A glutamate sitting in a surface loop, with a glycine beside it, is the most distinctive feature of this site. It offers a binder two things at once: a negative charge and an exposed stretch of backbone. It belongs to a TNase-like domain-containing protein from Micrococcaceae, in a family named for the staphylococcal nuclease that cuts nucleic acids.

The target chain: MWWWFTTTQSEKSKSVSSATAVIQHVVDGDTVYVLLEGKGTKVRLLNVSAPEVAHMEIPAQCYGNEATEFLTQKLPKGSIVELDFDVERFDKYGRVLASITYKDEFINESMISSGHATAMKVKPNVKHYEQLRAAQKLAERLKVGLYDPDNGCRCASGRHTAMHE
The starting binder, a 74-residue minibinder: QLTPAQQMFRELARDLNYFWRLRRQGRGGPEFDRDMEELERLIFEFAQQMERGSVDPELYRRARRIIERMKRRQ

Folding the sequences together gives this model.
């Protein structure tokens, strides 16, 4: 009887909060374009802030192309991924807000632990934030990616730290 | 609210995820890996056809046959 209740609740929670999508391409270090339920859809990675790539007259932030390239190598076209949702499903631009798992790799965490992005807290979507913040602390200690003094960008120096928006 | 194609895709994706978990637990081999590659190819093509608005029902049947064969081996 006790096992029955525990198993039933766990299964229902998982099935309500996720969907499967197919990667079409990576847009930048925290945004991908997918097929979701047969429709082309932009997905913004929850709690991940990658440096921006150049856009119109706005120059690239330090390490922006590197972050985009890293995510592209992780999620090539045709990758079948699981999207994990939090409280709010869409941002004000209409992008789907989700965490991504590919073949049991938590992609949001991989971006941060490798030093290609920073953890970002955006209420109410915070269910993974503390885990991702810990991954950032590890990347800082190991001096990888953004925190590597030899990366040529000085992103860890405070002039192009974190960010934003 | 789901269309029949969307239901089929969700079923295929669920079974694919189950087989990925088995592979990580050490269950695998050449037959399993060959079947996984073909299943992934079929599911990708299914998603492409869904976007174009018309899905060949034979894609679903072929993917289902692979899944049932893989399940029998477990």
């Amino acid at each position: 009887m006790w096992w029955w209740f525990t198993t039933t609740q766990s299964e229902k929670s998982k099935s309500v909060s996720s969907a499967t999508a197919v990667i079409q391409h990576v847009v930048d270090g925290d945004t991908v374009y997918v097929l979701l339920e047969g429709k082309g859809t932009k997905v913004r990675l929850l709690n991940v802030s990658a440096p921006e790539v150049a856009h119109m007259e706005i120059p690239a932030q330090c390490y922006g192309n590197e972050a985009t390239e890293f995510l592209t190598q992780k999620l090539p076209k045709g990758s079948i991924v699981e999207l994990d949702f939090d409280v709010e499903r869409f941002d004000k631009y209409g992008r789907v807000l989700a965490s991504i798992t590919y073949k049991d790799e938590f992609i949001n965490e991989s971006m941060i632990s490798s030093g290609h992005a920073t953890a970002m807290k955006v209420k109410p979507n915070v269910k993974h934030y503390e885990q991702l913040r810990a991954a950032q602390k590890l990347a800082e200690r190991l001096k990888v990616g953004l925190y590597d003094p030899d990366n040529g960008c000085r992103c860890a120096s405070g002039r192009h730290t974190a960010m934003h928006e | 609210q789901l269309t029949p194609a969307q239901q089929m895709f969700r079923e295929l994706a669920r079974d694919l995820n189950y087989f990925w978990r088995l592979r990580r637990q050490g269950r695998g081999g050449p037959e399993f890996d060959r079947d996984m590659e073909e299943l992934e190819r079929l599911i990708f093509e299914f998603a492409q056809q869904m976007e174009r608005g018309s899905v060949d029902p034979e894609l679903y049947r072929r993917a289902r046959r692979i899944i049932e064969r893989m399940k029998r081996r477990q």

The glutamate is E37 of the target, and its neighbor is G38. Around them, target strands supply a mostly nonpolar surface (T20, V22, L35, G78, I80), while K103 and D104 form a charged pair of neighbors in a loop at the far edge. The binder covers this site with two helices. On helix 1, Q6 and R10 meet E37, F9 and A13 lie over the strands, L16 meets I80, and W20 and R24 reach K103 and D104. On helix 2, E40 pairs with K103, I43, F44 and A47 cover the strands, and M50 and E51 sit near E37, G38 and L35.

Structures and outcomes here are all computed, not measured: each verdict on binding comes from how a structure prediction model rated the modelled interface. Every trial makes one swap in the current lead, the best design so far.

## Trial 1: Q6H

The swap puts histidine in place of glutamine at position 6, near the start of helix 1. Upon Q6H, the complex with the target is predicted to form far less readily, so Q6 stays.

In the current lead, the Q6 side chain hydrogen-bonds to the backbone of the target's E37 and also rests against that residue. With H6 the model finds no arrangement it trusts, so no replacement contact can be read. Histidine is polar too, so polarity alone does not seem to be enough; the likely loss is glutamine's particular fit, with its flexible chain and amide end.

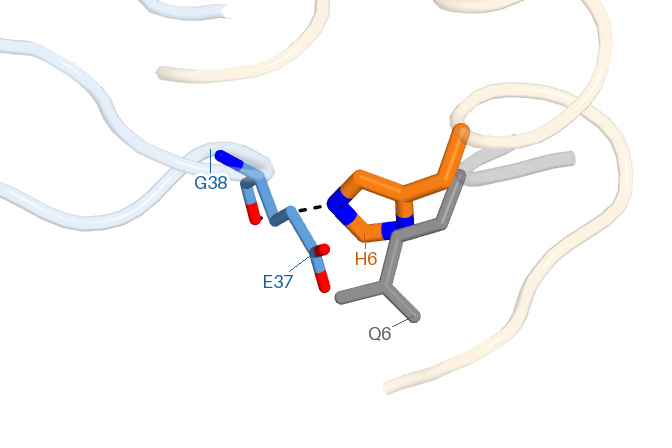
Q6H beside the target's E37 and G38, with the old side chain in gray, the new one in orange and the target's residues in blue. Throughout, dashed lines are the polar contacts of just the one model drawn; some don't hold up in repeat predictions, and the text doesn't count them.

## Trial 2: E51Y

Here tyrosine replaces glutamate at position 51, on helix 2. Seemingly, the E51Y variant's affinity for the target is higher than that of the current lead, a plain gain by prediction. Y51 is carried forward.

E51 lies against the target's L35, an oily partner for a charged side chain. Y51 keeps that contact and adds one with K39. A reasonable inference is that the aromatic ring offers L35 a better nonpolar surface, while its size lets it cover K39 as well.

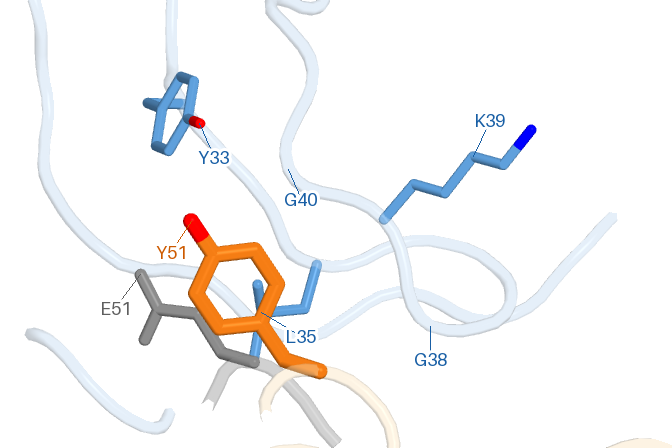
E51Y among the target's Y33, L35, G38, K39 and G40.

## Trial 3: F9S

On helix 1, phenylalanine 9 becomes serine. Bearing the F9S substitution, the binder is predicted to bind the target much less strongly, and F9 is kept.

F9 covers the target's T20 and V22, two strand residues in the nonpolar part of the site. Once serine takes its place, the model no longer commits to a binding pose. Serine is small and polar, so it probably cannot replace the broad nonpolar surface that phenylalanine lays over V22.

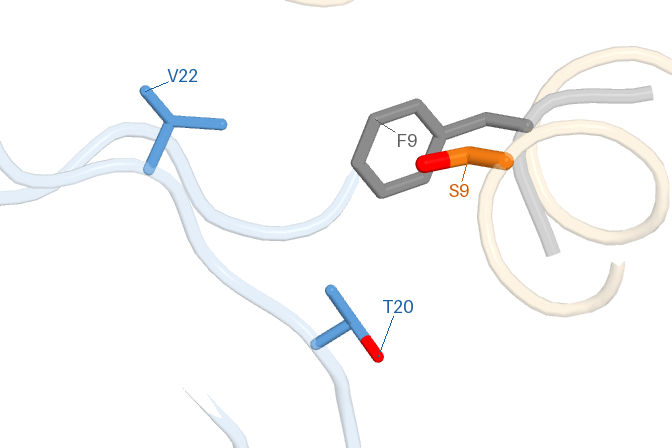
F9S facing the target's T20 and V22.

## Trial 4: M50A

Methionine 50, on helix 2, is cut back to alanine. As a mutant, M50A is classed by the prediction as strongly affinity-reducing. The current lead keeps M50.

The long methionine side chain lies along the target's E37 and G38, on the same loop that Q6 and R10 approach from the other helix. The alanine version gives no dependable pose. Alanine is nonpolar as well, so what is missing is most likely length: a single methyl group leaves much less surface to cover the loop.

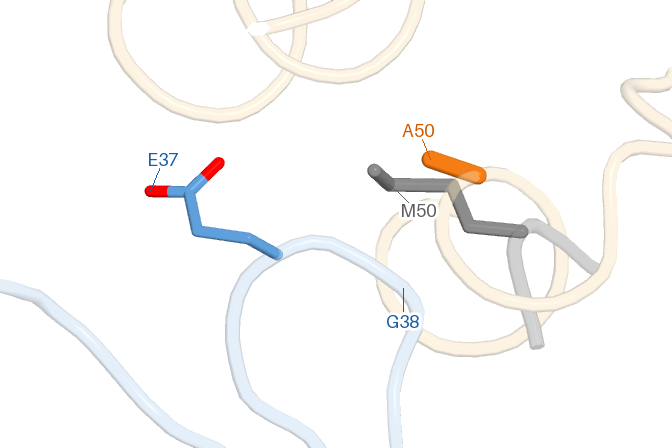
M50A near the target's E37 and G38, with the variant laid onto the earlier design's pose.

## Trial 5: E40L

Leucine replaces glutamate at position 40, on helix 2. According to the prediction, the E40L variant binds the target far worse than the current lead, so E40 remains.

E40 forms a salt bridge with the target's K103. Leucine carries no charge and cannot make one, and the model is left without a pose it can stand behind. The inference is simple: a nonpolar side chain leaves the lysine's positive charge without its partner.

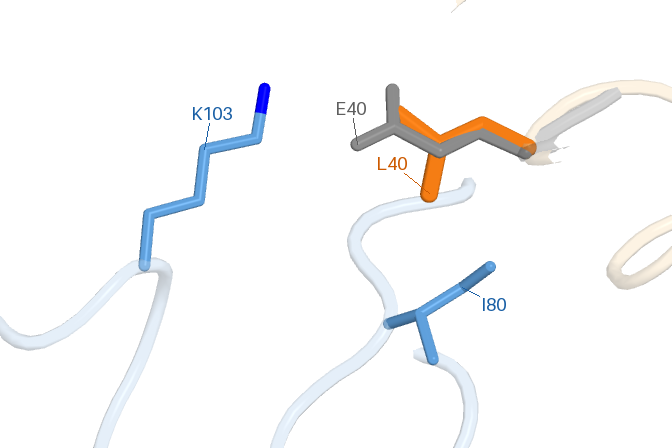
E40L beside the target's I80 and K103, with the variant laid onto the earlier design's pose.

## Trial 6: A47L

Also on helix 2, alanine 47 is enlarged to leucine. The expected effect of A47L on affinity is detrimental, and strongly so. A47 is retained.

A47 sits directly against the target's V22. Leucine is just as nonpolar, so chemistry that looks suitable on paper does not help here; the variant has no reliable pose. Size is the probable difference, since the extra bulk would need room where the small alanine already touches the strand.

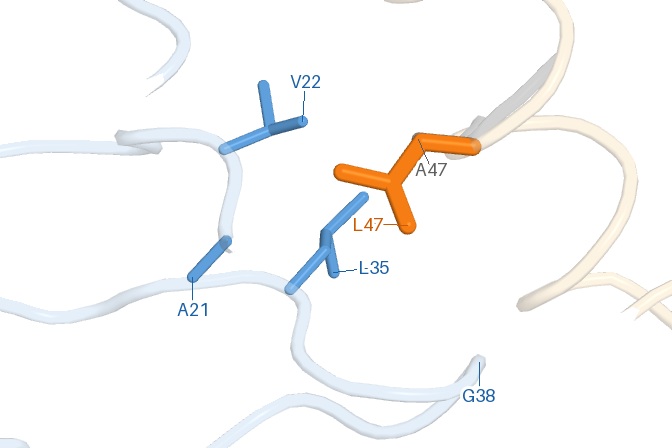
A47L near the target's A21, V22, L35 and G38, with the variant laid onto the earlier design's pose.

## Trial 7: I43F

Isoleucine 43, on helix 2, gives way to phenylalanine. Upon I43F, the complex with the target is predicted to form much less readily, and I43 stays in the current lead.

This variant does keep a readable pose. I43 touches only the target's I80, whereas F43 reaches T20, V22 and I80. Elsewhere, F9 gives up V22 and touches E37, W20 lets go of K103, N17 gains a hydrogen bond to T20, and Y51 adds G40. Counting contacts would not predict so large a drop. Perhaps the bulkier ring takes over V22 at the expense of F9, but the contacts do not settle the matter.

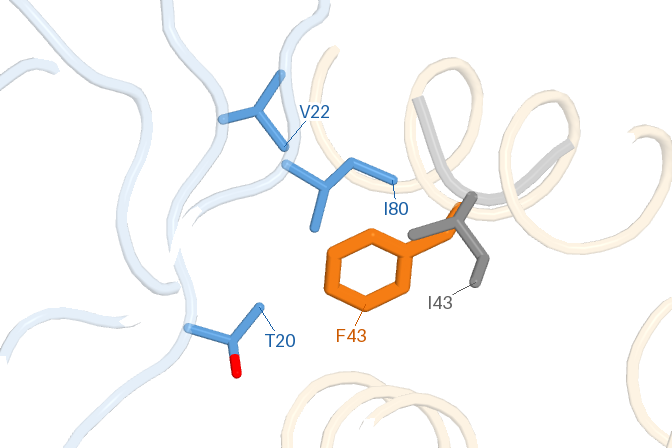
I43F against the target's T20, V22 and I80.

## Trial 8: E40M

Position 40 on helix 2 is revisited, this time with methionine in place of glutamate. Seemingly, the E40M variant's affinity for the target is far lower than that of the current lead, again by prediction. E40 is kept.

The salt bridge to the target's K103 is once more what is at stake. Methionine is closer to glutamate in length than leucine is, yet the model still settles on no trustworthy pose. That fits the view that charge, rather than reach, is what matters opposite this lysine.

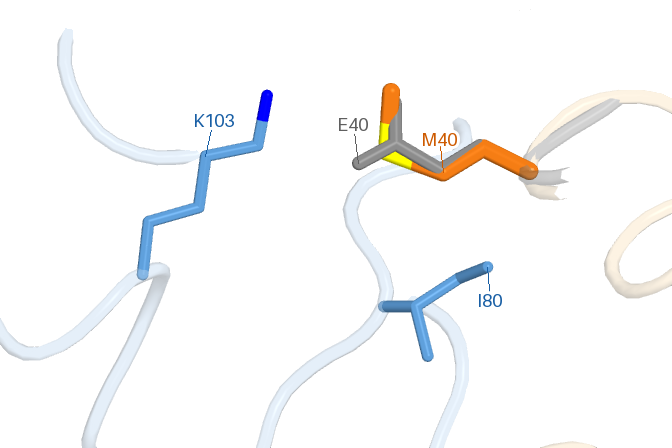
E40M beside the target's I80 and K103, with the variant laid onto the earlier design's pose.

## Trial 9: R24F

Toward the end of helix 1, arginine 24 is replaced by phenylalanine. Bearing the R24F substitution, the binder is predicted to bind the target much less strongly, and R24 stays.

R24 lies against the target's D104, and the starting model also shows a salt bridge between them. The phenylalanine variant yields no pose worth reading. A neutral aromatic ring cannot answer an aspartate's negative charge, which is the likeliest reason for the loss.

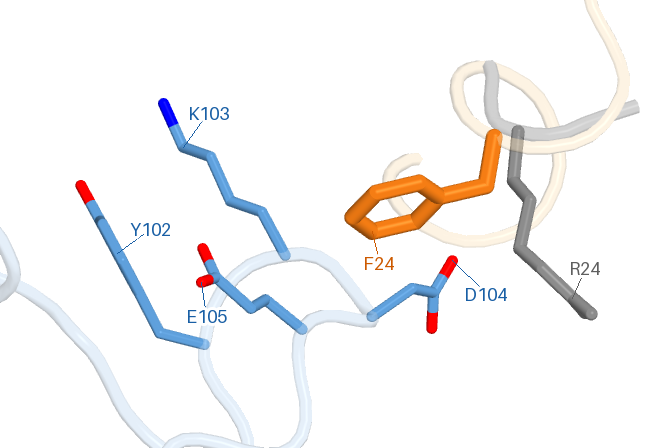
R24F near the target's Y102, K103, D104 and E105, with the variant laid onto the earlier design's pose.

## Trial 10: Q1M

The swap exchanges glutamine for methionine at position 1, in the loop that leads into helix 1. As a mutant, Q1M is classed by the prediction as roughly affinity-neutral. It is not carried forward, and Q1 remains.

Neither Q1 nor M1 holds a lasting contact with the target. A residue outside the interface has little to give or to lose there, so even a change from polar to nonpolar passes almost unnoticed.

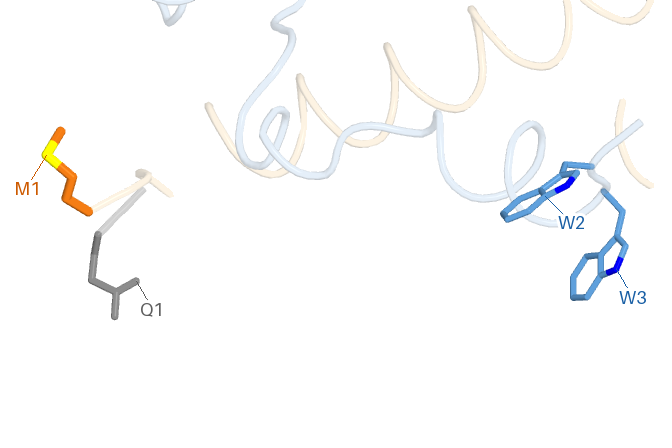
Q1M with the target's W2 and W3.

## Trial 11: W20Q

Tryptophan 20, on helix 1, becomes glutamine. According to the prediction, the W20Q variant binds the target far worse than the current lead. W20 is kept.

In the current lead, W20 spans the target's I80, Y102 and K103, joining the nonpolar strand to the charged loop. With Q20 the model loses confidence in any pose. Glutamine is smaller, polar and not aromatic, so it probably cannot cover the same three residues.

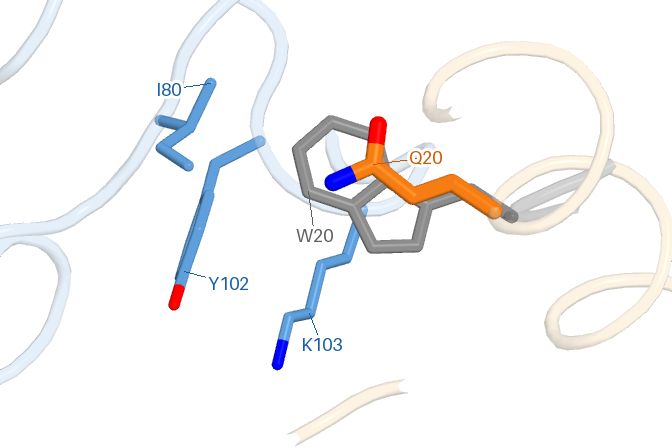
W20Q beside the target's I80, Y102 and K103, with the variant laid onto the earlier design's pose.

## Trial 12: E40N

At position 40 on helix 2, asparagine now stands in for glutamate. The expected effect of E40N on affinity is detrimental, by a large margin, and E40 stays.

Asparagine is polar, unlike leucine and methionine, but it is uncharged and shorter than glutamate. Here too, no convincing pose emerges, and the salt bridge with the target's K103 has no equivalent. Across the three replacements, the shared loss is the negative charge, which makes it the most economical explanation.

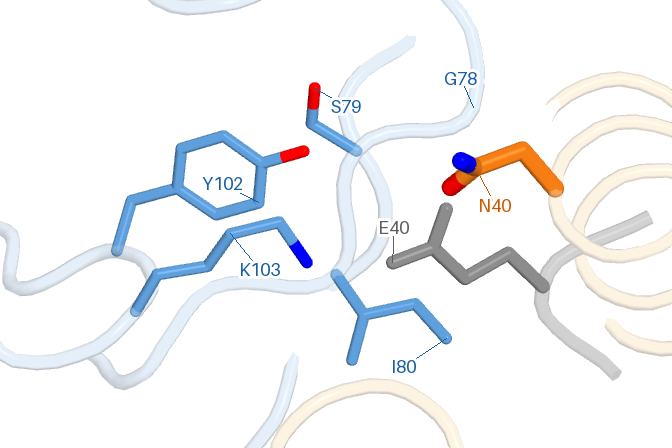
E40N near the target's G78, S79, I80, Y102 and K103.

## Trial 13: L2H

Leucine 2, in the loop before helix 1, is changed to histidine. Upon L2H, the complex with the target is predicted to form about as readily as before. The swap is not adopted, and L2 remains.

L2 has no stable contact with the target. H2 comes just close enough to graze E37, a touch too light to count as a real part of the interface. That seems reason enough for the outcome to stay level.

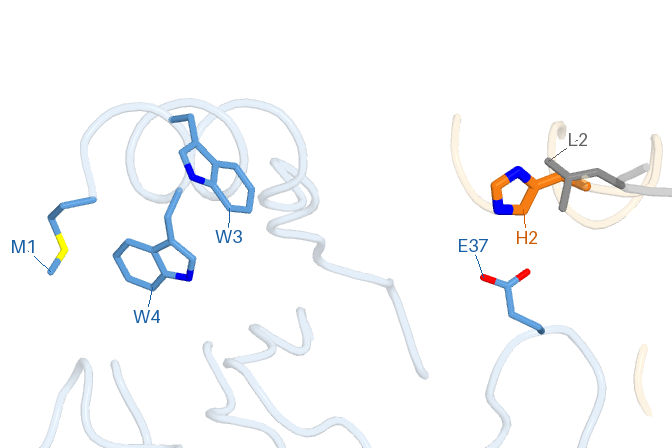
L2H with the target's M1, W3, W4 and E37.

## Trial 14: F44A

Phenylalanine 44, on helix 2, is reduced to alanine. Seemingly, the F44A variant's affinity for the target is much higher than that of the current lead, a large predicted gain. A44 is carried forward.

F44 covers the target's V22, K77 and G78; A44 keeps only G78. Meanwhile, the neighboring A47 picks up a contact with L35. The position itself therefore does less, yet the prediction improves. One inference is that the large ring held the helix slightly away from its best seat, and that a small side chain lets A47 settle closer.

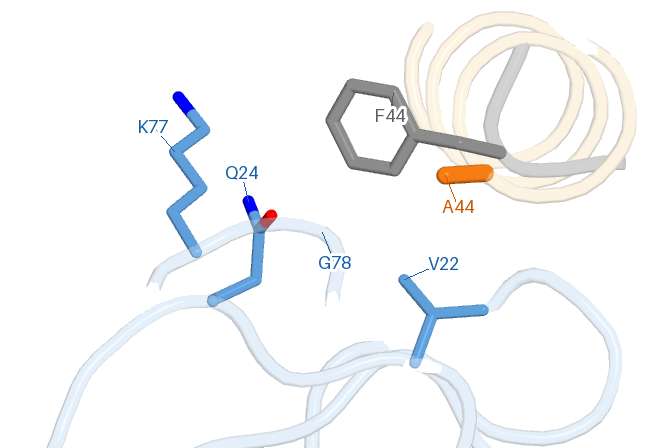
F44A facing the target's V22, Q24, K77 and G78.

## Trial 15: R10I

On helix 1, arginine 10 is exchanged for isoleucine. Bearing the R10I substitution, the binder is predicted to bind the target much less strongly, so R10 is retained.

R10 makes a salt bridge with the target's E37. Isoleucine has no charge to offer, and the model cannot place the variant with confidence. Leaving the glutamate's negative charge unanswered is the probable cost.

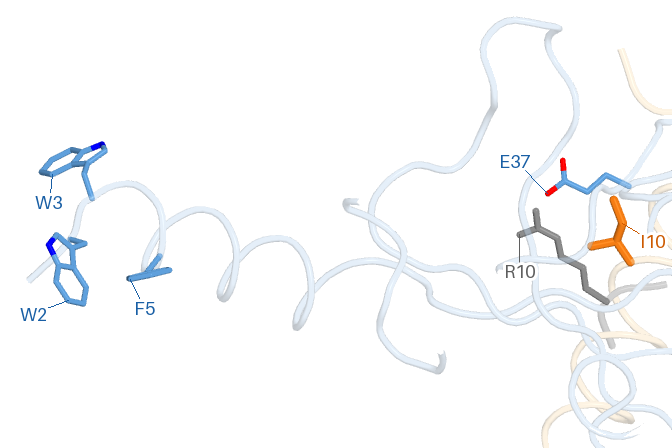
R10I near the target's W2, W3, F5 and E37.

## Trial 16: A44M

The new alanine at position 44 of helix 2 is swapped for methionine. As a mutant, A44M is classed by the prediction as affinity-reducing, a plain loss rather than a large one. A44 stays in the current lead.

Both A44 and M44 touch the target's G78, so the direct contact survives. What disappears is the contact between A47 and L35, the same one that appeared when F44 became alanine. Two larger side chains, one aromatic and one flexible, now rank below alanine here, which supports the idea that bulk at this point disturbs its neighbor.

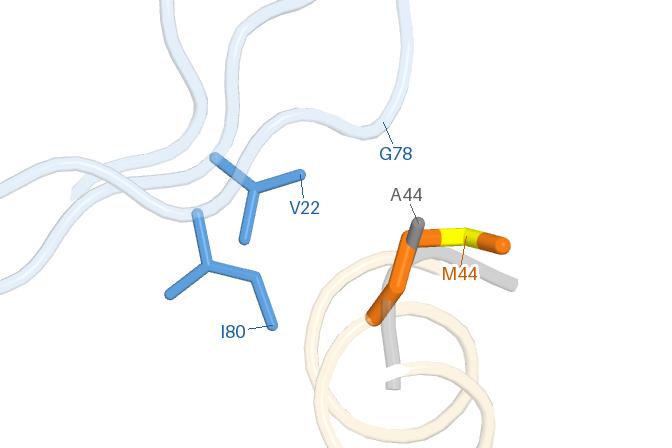
A44M beside the target's V22, G78 and I80.

## Trial 17: N17I

Asparagine 17, on helix 1, is replaced by isoleucine. According to the prediction, the N17I variant binds the target better than the current lead, by a plain margin. I17 is carried forward.

N17 makes only passing contact with the target's T20 and E82. I17 rests more firmly against E82, and W20, one turn along the helix, adds Y102. An oily side chain beside a glutamate is not an obvious match, so the gain may come from extra nonpolar surface at the edge of the site; the contacts alone do not prove it.

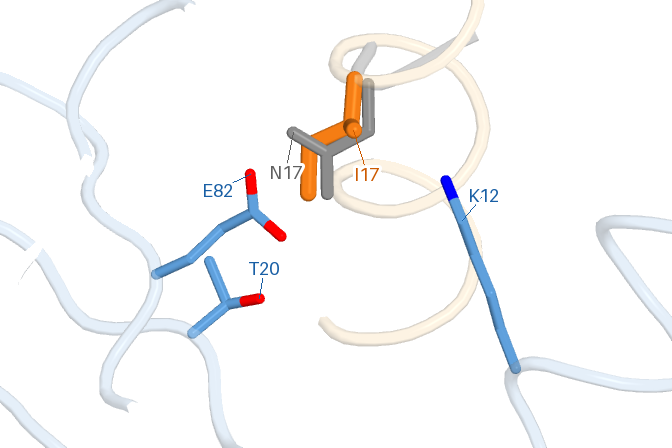
N17I near the target's K12, T20 and E82, with the old binder laid onto the new pose.

## What this target wants from a binder

The overall best design carries E51Y, F44A and N17I, and its predicted affinity is far higher than that of the starting binder: QLTPAQQMFRELARDLIYFWRLRRQGRGGPEFDRDMEELERLIAEFAQQMYRGSVDPELYRRARRIIERMKRRQ

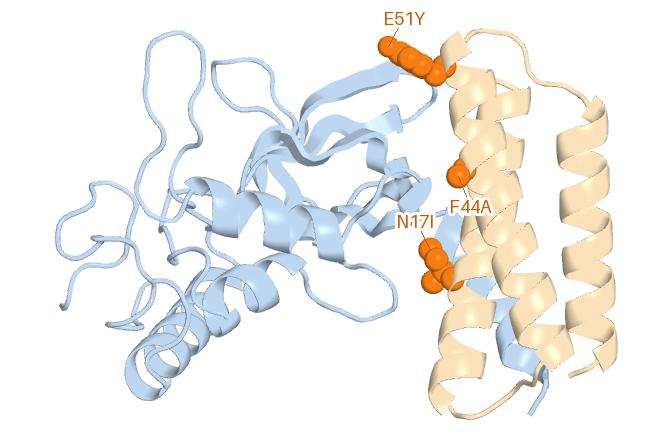
The whole final complex, with the target in pale blue, the binder in pale orange and the side chains that differ from the start as orange spheres.

The predictions favor a binder that answers each charge on the target. R10 should stay positive opposite E37, R24 positive opposite D104, and E40 negative opposite K103; every neutral replacement tried at these positions is predicted to cost a great deal. Q6 is best left as glutamine, holding the backbone of E37.

Between these charged points, the site favors nonpolar side chains of the right size. F9 over T20 and V22, and W20 across I80, Y102 and K103, call for large aromatics, though only one small or polar replacement was tried at each. M50 needs length along the loop at G38. I43 suits I80 better than phenylalanine does, even though the larger ring makes more contacts.

On helix 2, positions 44 and 47 favor alanine, and bulk there is best avoided. At the rim, tyrosine at 51 over L35 and K39, and isoleucine at 17 against E82, are each modelled as improvements, the second for less certain reasons. Positions 1 and 2 lie outside the working interface, and the swaps tried there change little.

The broader lesson is that more contact is not always better. In these predictions, keeping charges paired and letting the helices sit close matters more than filling every space with a larger side chain.